User: The target is an FAD-binding oxidoreductase from Gammaproteobacteria.

Target sequence: MALLVLLLPNGFANTIELKPFTTDGCSLFPDGTLMQRTLWLACCESHDIAYWMGGTSKQRVEADLALKQCVADIGEPMVAELMLSGVRIGGTPFLPTQFRWGYGWPYPRGYEPLTAKEKQKASQLLRTFMQLKDSNKKVN

Starting minibinder sequence: MHFKLSIANSFLKFFRVHFPPFEKYYKEHPDSDESKEILSAFYYHVKKWLEILGYTMADVGLDFDPKDPEDMQKFLKALMDLNEELKKQ

A model of the two together, with the target as the first chain:
């Protein structure tokens, strides 16, 4: 009876692995003003790394507050507050959106903490992303 | 003026993307803590949008108590009505 469960292929473990990091900047929100079109883009890109990786609900709150602080430090405190309130909705892991907390994992992930192996994988994928980003700058 | 127009357009884009999945989730889990949390987040997001535009919740007939479950049902109804109006456009 229990032996039948042991015949499940390991492919499920591989298919639920973390996808390579991607970012679209400030999803559904401007990346800056008309005069400075990427003014807070870097703030959104840092927030996207945390969202892609996922983790606990406390870690999501910390990421959202870091976004607010990053935008406020640029001198846009009203924009920072608006972005915070928006990501409290758009980042919910309970809706199957591409913007959800933990979007690098197959849905649903919820607030599942990362294991040590998962943290290592995330670090590896981020290094790969940074290497590819640097290679594209050299070609350009 | 141009910033306010950009903000207003961003709200409608945000709402068109995020409200339909929430409405589906709410219909499937109407009493869940997750549904209440998301609805509360919508309330505070709308409030913040209005503040940037120079309005209060009262100015647009949304002067609901976010801690009162009956008021939050009225707020949810207002969001559903907005969603239906946007589908006509």
């Amino acid at each position: 009876m229990a032996l039948l469960v042991l015949l499940l292929p390991n492919g499920f473990a591989n298919t639920i692995e973390l996808k390579p990091f991607t970012t679209d900047g400030c999803s559904l929100f401007p990346d800056g003003t008309l005069m400075q079109r990427t003014l807070w883009l870097a703030c959104c890109e840092s927030h996207d790394i945390a969202y892609w990786m996922g983790g606990t609900s406390k870690q999501r709150v910390e990421a959202d507050l870091a976004l607010k602080q990053c935008v406020a430090d640029i001198g846009e405190p009203m924009v920072a507050e608006l972005m915070l309130s928006g990501v409290r909705i758009g980042g919910t892991p309970f809706l199957p959106t591409q913007f959800r907390w933990g979007y690098g994992w197959p849905y649903p992930r919820g607030y599942e903490p990362l294991t040590a192996k998962e943290k290592q994988k995330a670090s590896q994928l981020l290094r790969t992303f940074m290497q590819l980003k640097d290679s594209n700058k050299k070609v350009n | 003026m141009h910033f306010k127009l950009s903000i207003a357009n961003s709200f409608l884009k945000f709402f068109r993307v995020h409200f339909p999945p929430f409405e589906k989730y709410y219909k499937e889990h109407p009493d869940s803590d997750e549904s209440k949390e998301i609805l509360s987040a919508f309330y505070y997001h709308v409030k913040k949008w209005l503040e940037i535009l120079g309005y209060t919740m009262a100015d647009v007939g949304l002067d609901f108590d976010p801690k009162d479950p009956e008021d939050m049902q009225k707020f949810l109804k207002a969001l559903m009505d907005l969603n239906e109006e946007l589908k006509k456009q």

All structures and binding outcomes here are computed predictions, not laboratory measurements.

The first trial is I38N, in the binder's second helix. Is predicted binding stronger or weaker?

Expert: Weaker. The binder's Ile38 rests against Thr92 and Leu95 in a target loop. The asparagine variant cannot be placed reliably on the target, so its contacts are unknown, but a polar amide is probably a poor substitute for a hydrocarbon here. The starting design remains the parent, the design on which the next mutation is made.

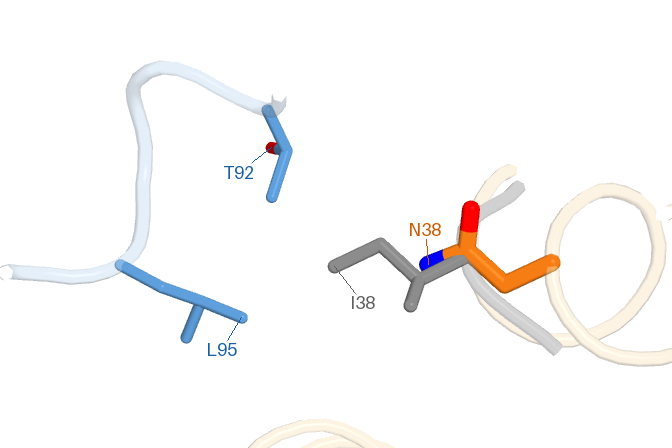
I38N beside target Thr92 and Leu95, with the old side chain in gray, the new one in orange and target residues in blue. Only one of the repeated predictions is pictured each time, with dashes for its possible hydrogen bonds; the discussion ignores those that don't recur across predictions.

User: Does F42D, a turn further along that helix, do anything to binding?

Expert: Yes, it is predicted to weaken it. The binder's Phe42 lies against target Ile89, and with aspartate no dependable binding arrangement emerges. A likely reason is that a short, charged group gives up the ring's nonpolar contact and is costly to bury. Phe42 stays.

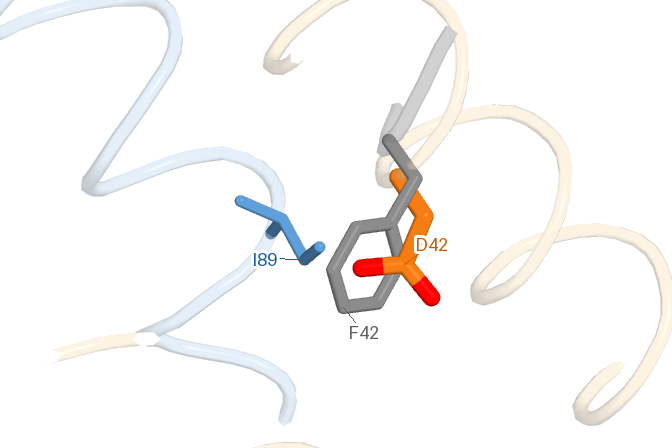
F42D shown with target Ile89.

User: Would W49T, also in the second helix, strengthen the binder's grip?

Expert: Yes, predicted binding is far stronger. Tryptophan and threonine both only graze target Leu82, but the binder's His45 gains a hydrogen bond to the Leu82 backbone. Removing a bulky ring that offers little contact may let the helix settle better against the target. W49T is carried forward in the new parent.

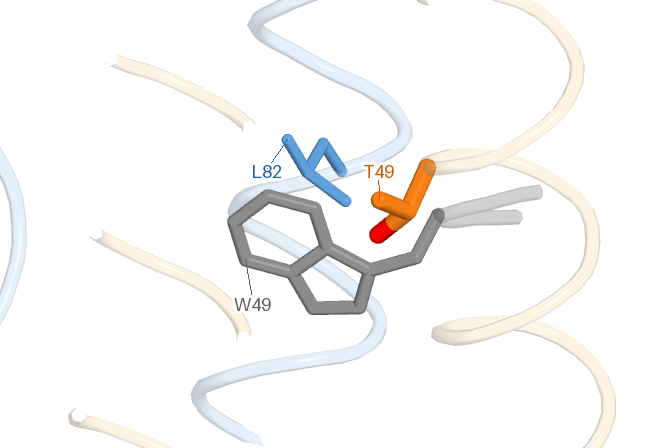
W49T shown with target Leu82.

User: Which word fits binding with K48S, right next door: stronger or weaker?

Expert: Stronger, in the prediction. The binder's Lys48 touches Glu81 and Leu82 on a target helix, while serine keeps only Leu82. Lysine near glutamate might look attractive, but no salt bridge is modelled, so the long, flexible chain may cost more to hold in place than it returns. The parent is now K48S/W49T.

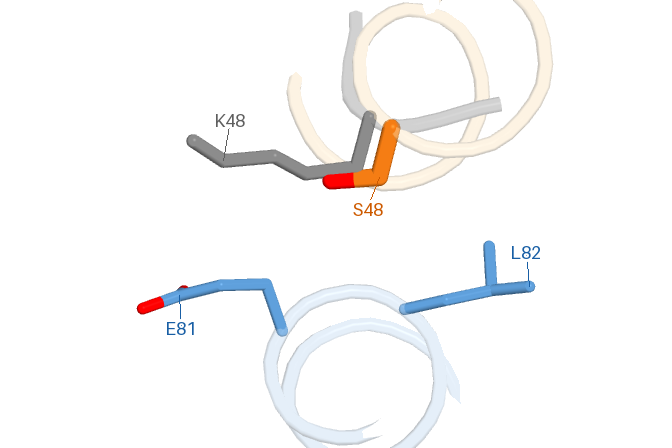
K48S beside target Glu81 and Leu82.

User: Does I52W, further along the second helix, affect binding at all?

Expert: Yes, it greatly weakens predicted binding. Both side chains meet target Met78 and Leu82, but contacts vanish elsewhere: binder Phe3 leaves target Thr33, binder His18 leaves target Ile89, and binder Glu34 loses its hydrogen bond to target Thr92. Such scattered losses suggest that the large ring shifts the whole binder. Ile52 stays.

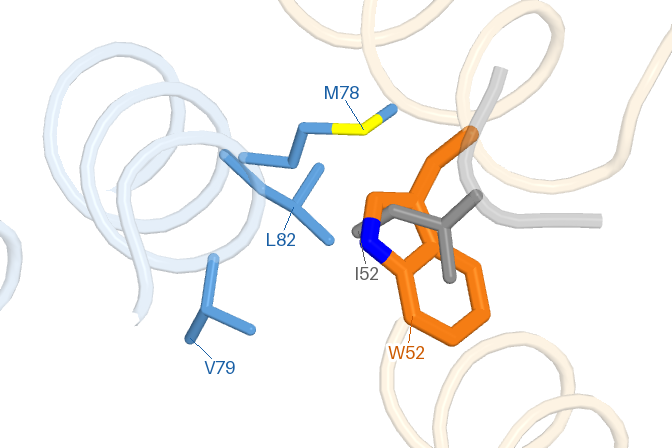
I52W among target Met78, Val79 and Leu82.

User: Would H18S, in the first helix, tighten the grip?

Expert: No, predicted binding stays roughly where it was. The binder's His18 reaches target Leu28, Ile89, Gly90 and Phe99, whereas serine only brushes Ile89. Binder Tyr25 also loses target Phe94. However, binder Phe14 picks up target Leu28 and Gly90, which may compensate. The parent keeps His18.

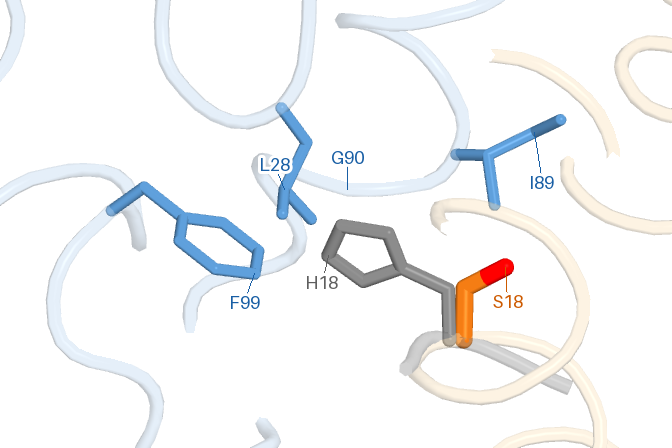
H18S with target Leu28, Ile89, Gly90 and Phe99.

User: Pick the word for binding with E34H, early in the second helix: stronger or weaker?

Expert: Weaker, as modelled. The binder's Glu34 forms a hydrogen bond with target Thr92 and leans on Phe94; histidine manages only a faint contact with Thr92. Binder Tyr25 also parts from target Phe94 and Leu95, and binder Ile38 from Thr92. The glutamate seems to help secure this target loop, and it stays.

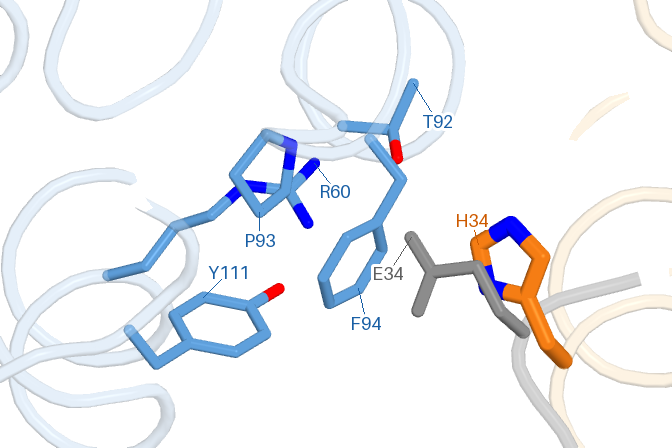
E34H with target Arg60, Thr92, Pro93, Phe94 and Tyr111.

User: Does F42V, in the second helix, make any difference?

Expert: Yes, predicted binding is much weaker. Valine still touches target Ile89, as phenylalanine does, but binder His18 loses its contact with that residue. A new hydrogen bond from binder Ser10 to the backbone of target Leu28 does not make up the loss. Together with F42D, this suggests that the position needs the ring's bulk as well as its nonpolar character. The parent is unchanged.

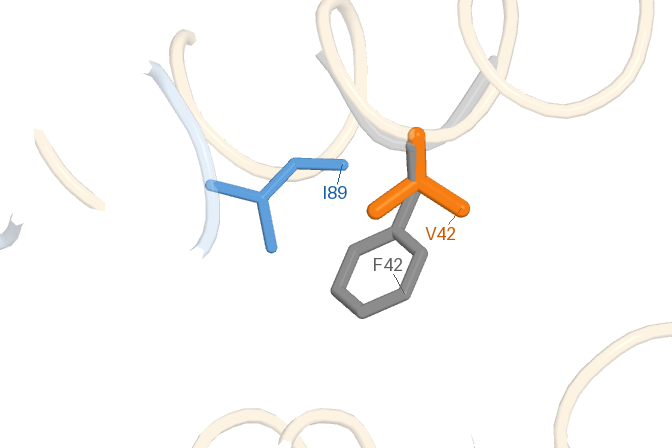
F42V shown with target Ile89.

User: Would F3H, near the start of the first helix, strengthen the hold?

Expert: No, computed binding is about the same. The binder's Phe3 sits against target Thr33, Trp40 and Val79, while histidine makes no lasting contact with the target. These peripheral contacts apparently add little net binding. The mutation is not carried forward.

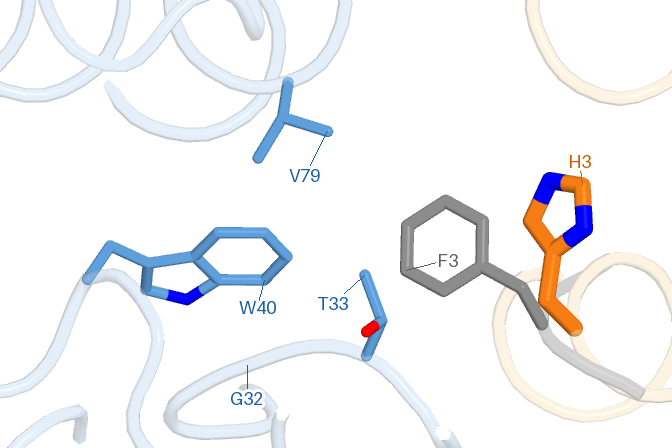
F3H with target Gly32, Thr33, Trp40 and Val79.

User: Stronger or weaker for Y25F, toward the other end of that helix?

Expert: Neither; the predictions are about equal. The binder's Tyr25 contacts target Phe94 and Leu95, and phenylalanine keeps only Leu95. Neither the hydroxyl nor the contact with Phe94 appears essential. The parent retains Tyr25.

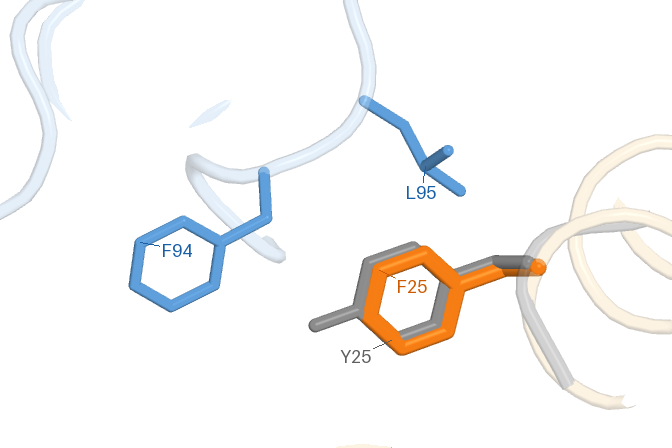
Y25F beside target Phe94 and Leu95.

User: Does E34I, back in the second helix, change binding?

Expert: Yes, it is expected to weaken it. Isoleucine preserves the contact with target Phe94, but its side chain cannot hydrogen-bond to Thr92. Binder Tyr25 also loses Phe94, though Y25F tolerates that loss. Both replacements of binder Glu34 give up the Thr92 hydrogen bond, making it a plausible common cause. Glu34 stays.

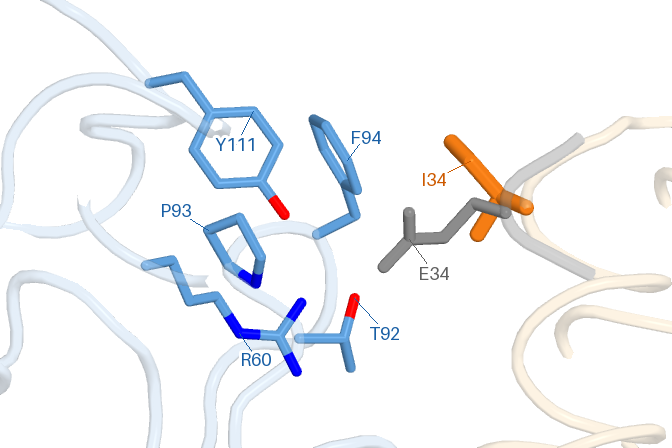
E34I with target Arg60, Thr92, Pro93, Phe94 and Tyr111.

User: Would I38R, one turn along, improve the grip?

Expert: No, it sharply weakens the predicted grip. In this parent, binder Ile38 rests on target Thr92; arginine instead hydrogen-bonds to the backbone of target Ile89. Binder Pro21 gains target Leu95, but binder Tyr25 loses target Phe94 and Leu95, and binder Glu34 loses Phe94 too. As with asparagine, a polar side chain seems ill suited here, and arginine's length may further disturb the fit along the loop. Ile38 stays.

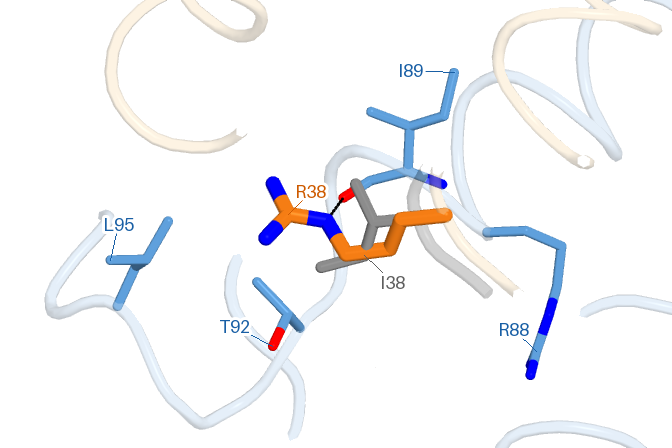
I38R among target Arg88, Ile89, Thr92 and Leu95.

User: Which describes binding with the neighbouring mutation E37W: stronger or weaker?

Expert: Weaker, by prediction. The binder's Glu37 forms a salt bridge with target Arg88. Tryptophan lies against target Arg60 and Arg88, but offers no negative charge. Aromatic rings can pair well with arginine, yet here the charge pairing appears to be worth more. The parent keeps Glu37.

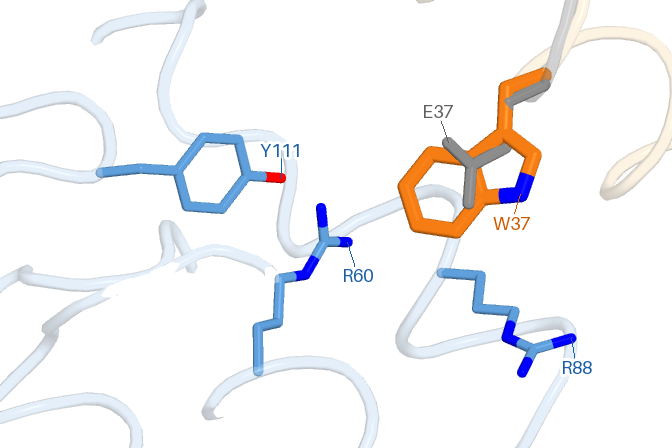
E37W with target Arg60, Arg88 and Tyr111.

User: Does F3Q, in the first helix, do anything to binding?

Expert: Not really; it is predicted to be neutral. Glutamine only skims target Thr33 and Val79 and lacks the ring's contact with Trp40, while binder His45 stops nestling against target Gly86. With histidine also tolerated, binder position 3 does not seem to need a hydrophobic residue. The parent stays as it is.

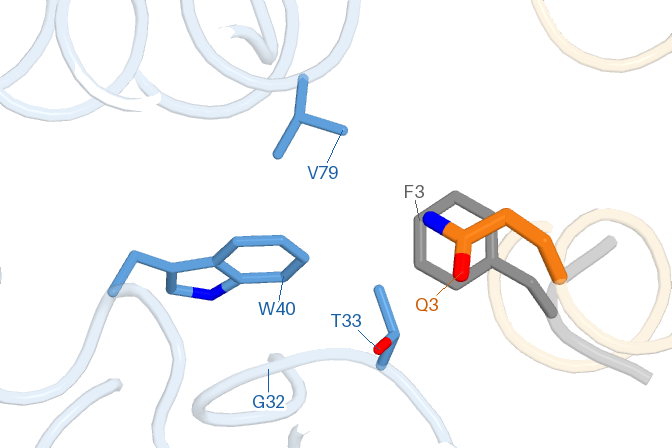
F3Q with target Gly32, Thr33, Trp40 and Val79.

User: Would E51K, a charge reversal in the second helix, strengthen binding?

Expert: No, modelled binding hardly moves. Glutamate and lysine both lie against target Met78. That neighbour is uncharged and either side chain can offer it a stretch of hydrocarbon, which may be why the sign of the charge matters little. The binder keeps Glu51.

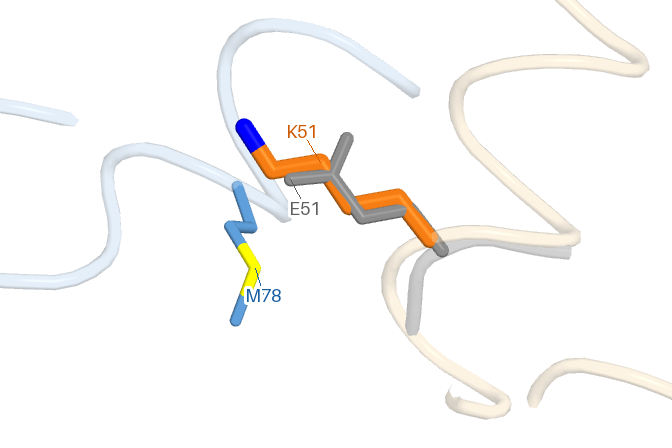
E51K shown with target Met78.

User: Pick the word for H45Y, in the middle of the second helix: stronger or weaker?

Expert: Neither; predicted binding is about equal. The binder's His45 fits against target Leu82, Ser85, Gly86 and Ile89, with hydrogen bonds to Ser85 and the backbones of Leu82 and Gly86. Tyrosine loses those bonds but touches the same residues. Its larger ring may make up the difference through close packing. His45 remains in the parent.

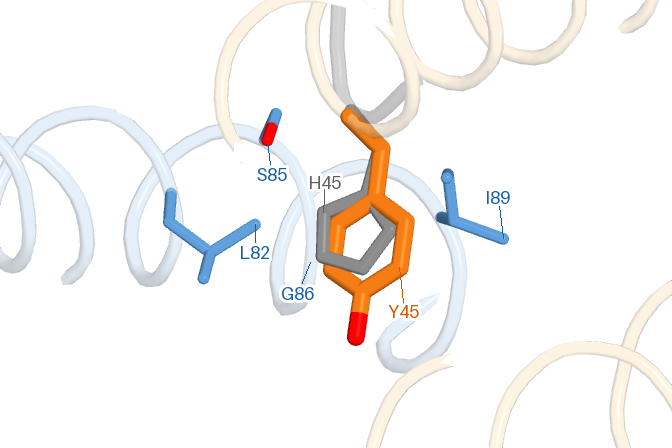
H45Y among target Leu82, Ser85, Gly86 and Ile89.

User: Does H45M, at the same position, have any effect?

Expert: Yes, it weakens computed binding. Methionine keeps target Ser85 and Ile89, but loses Leu82, Gly86 and histidine's hydrogen bonds. Elsewhere, binder Ser48 gains target Glu81 and binder His18 loses target Gly90. Since tyrosine manages without the hydrogen bonds, the likelier problem is that a flexible chain covers this patch less well than a flat ring. His45 stays.

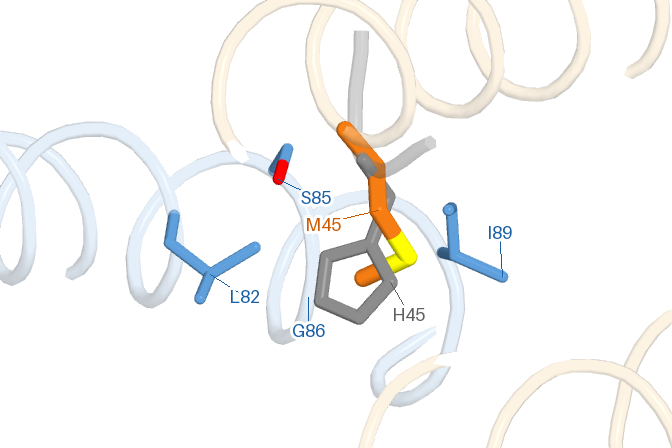
H45M among target Leu82, Ser85, Gly86 and Ile89.

User: Would S6L, in the first helix, strengthen how the binder grips the target?

Expert: Yes, it strengthens predicted binding. The binder's Ser6 scarcely reaches Pro30 in a target loop, whereas leucine settles against it. The longer, nonpolar side chain probably fills a gap beside the proline's hydrocarbon ring. S6L joins the parent.

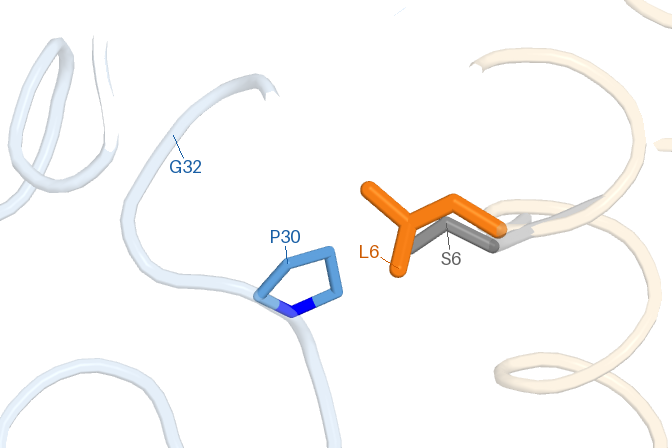
S6L beside target Pro30 and Gly32.

User: Which design is best overall?

Expert: The S6L/K48S/W49T variant, which is predicted to bind far better than the starting design and has a confidently modelled interface.

Its sequence: MHFKLLIANSFLKFFRVHFPPFEKYYKEHPDSDESKEILSAFYYHVKSTLEILGYTMADVGLDFDPKDPEDMQKFLKALMDLNEELKKQ

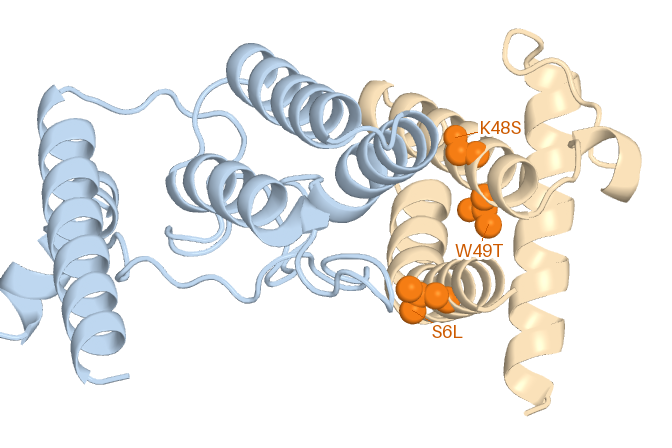
The whole final complex, with the target in pale blue, the binder in pale orange and the side chains changed by S6L/K48S/W49T as orange spheres.

User: What does this target want from a binder?

Expert: The predictions favor a largely nonpolar face on the binder's second helix, fitted to the target from Met78 to Leu95. On the binder, that means Ile38 by target Ile89 and Thr92, the large ring of Phe42 on target Ile89, and the moderately sized Ile52 against target Met78, Val79 and Leu82. Binder position 45 prefers a ring, either histidine or tyrosine. Glutamates supply polar anchors, with binder Glu34 hydrogen-bonding to target Thr92 and binder Glu37 pairing with target Arg88.

Small side chains are favored at binder positions 48 and 49, near target Leu82, and leucine at position 6, against target Pro30. Binder positions 3, 18, 25 and 51 tolerate the replacements tried, even where contacts disappear. The predictions argue against polar or charged residues at 38, smaller residues at 42, methionine at 45, tryptophan at 49 or 52, and giving up the glutamate at 34 or 37.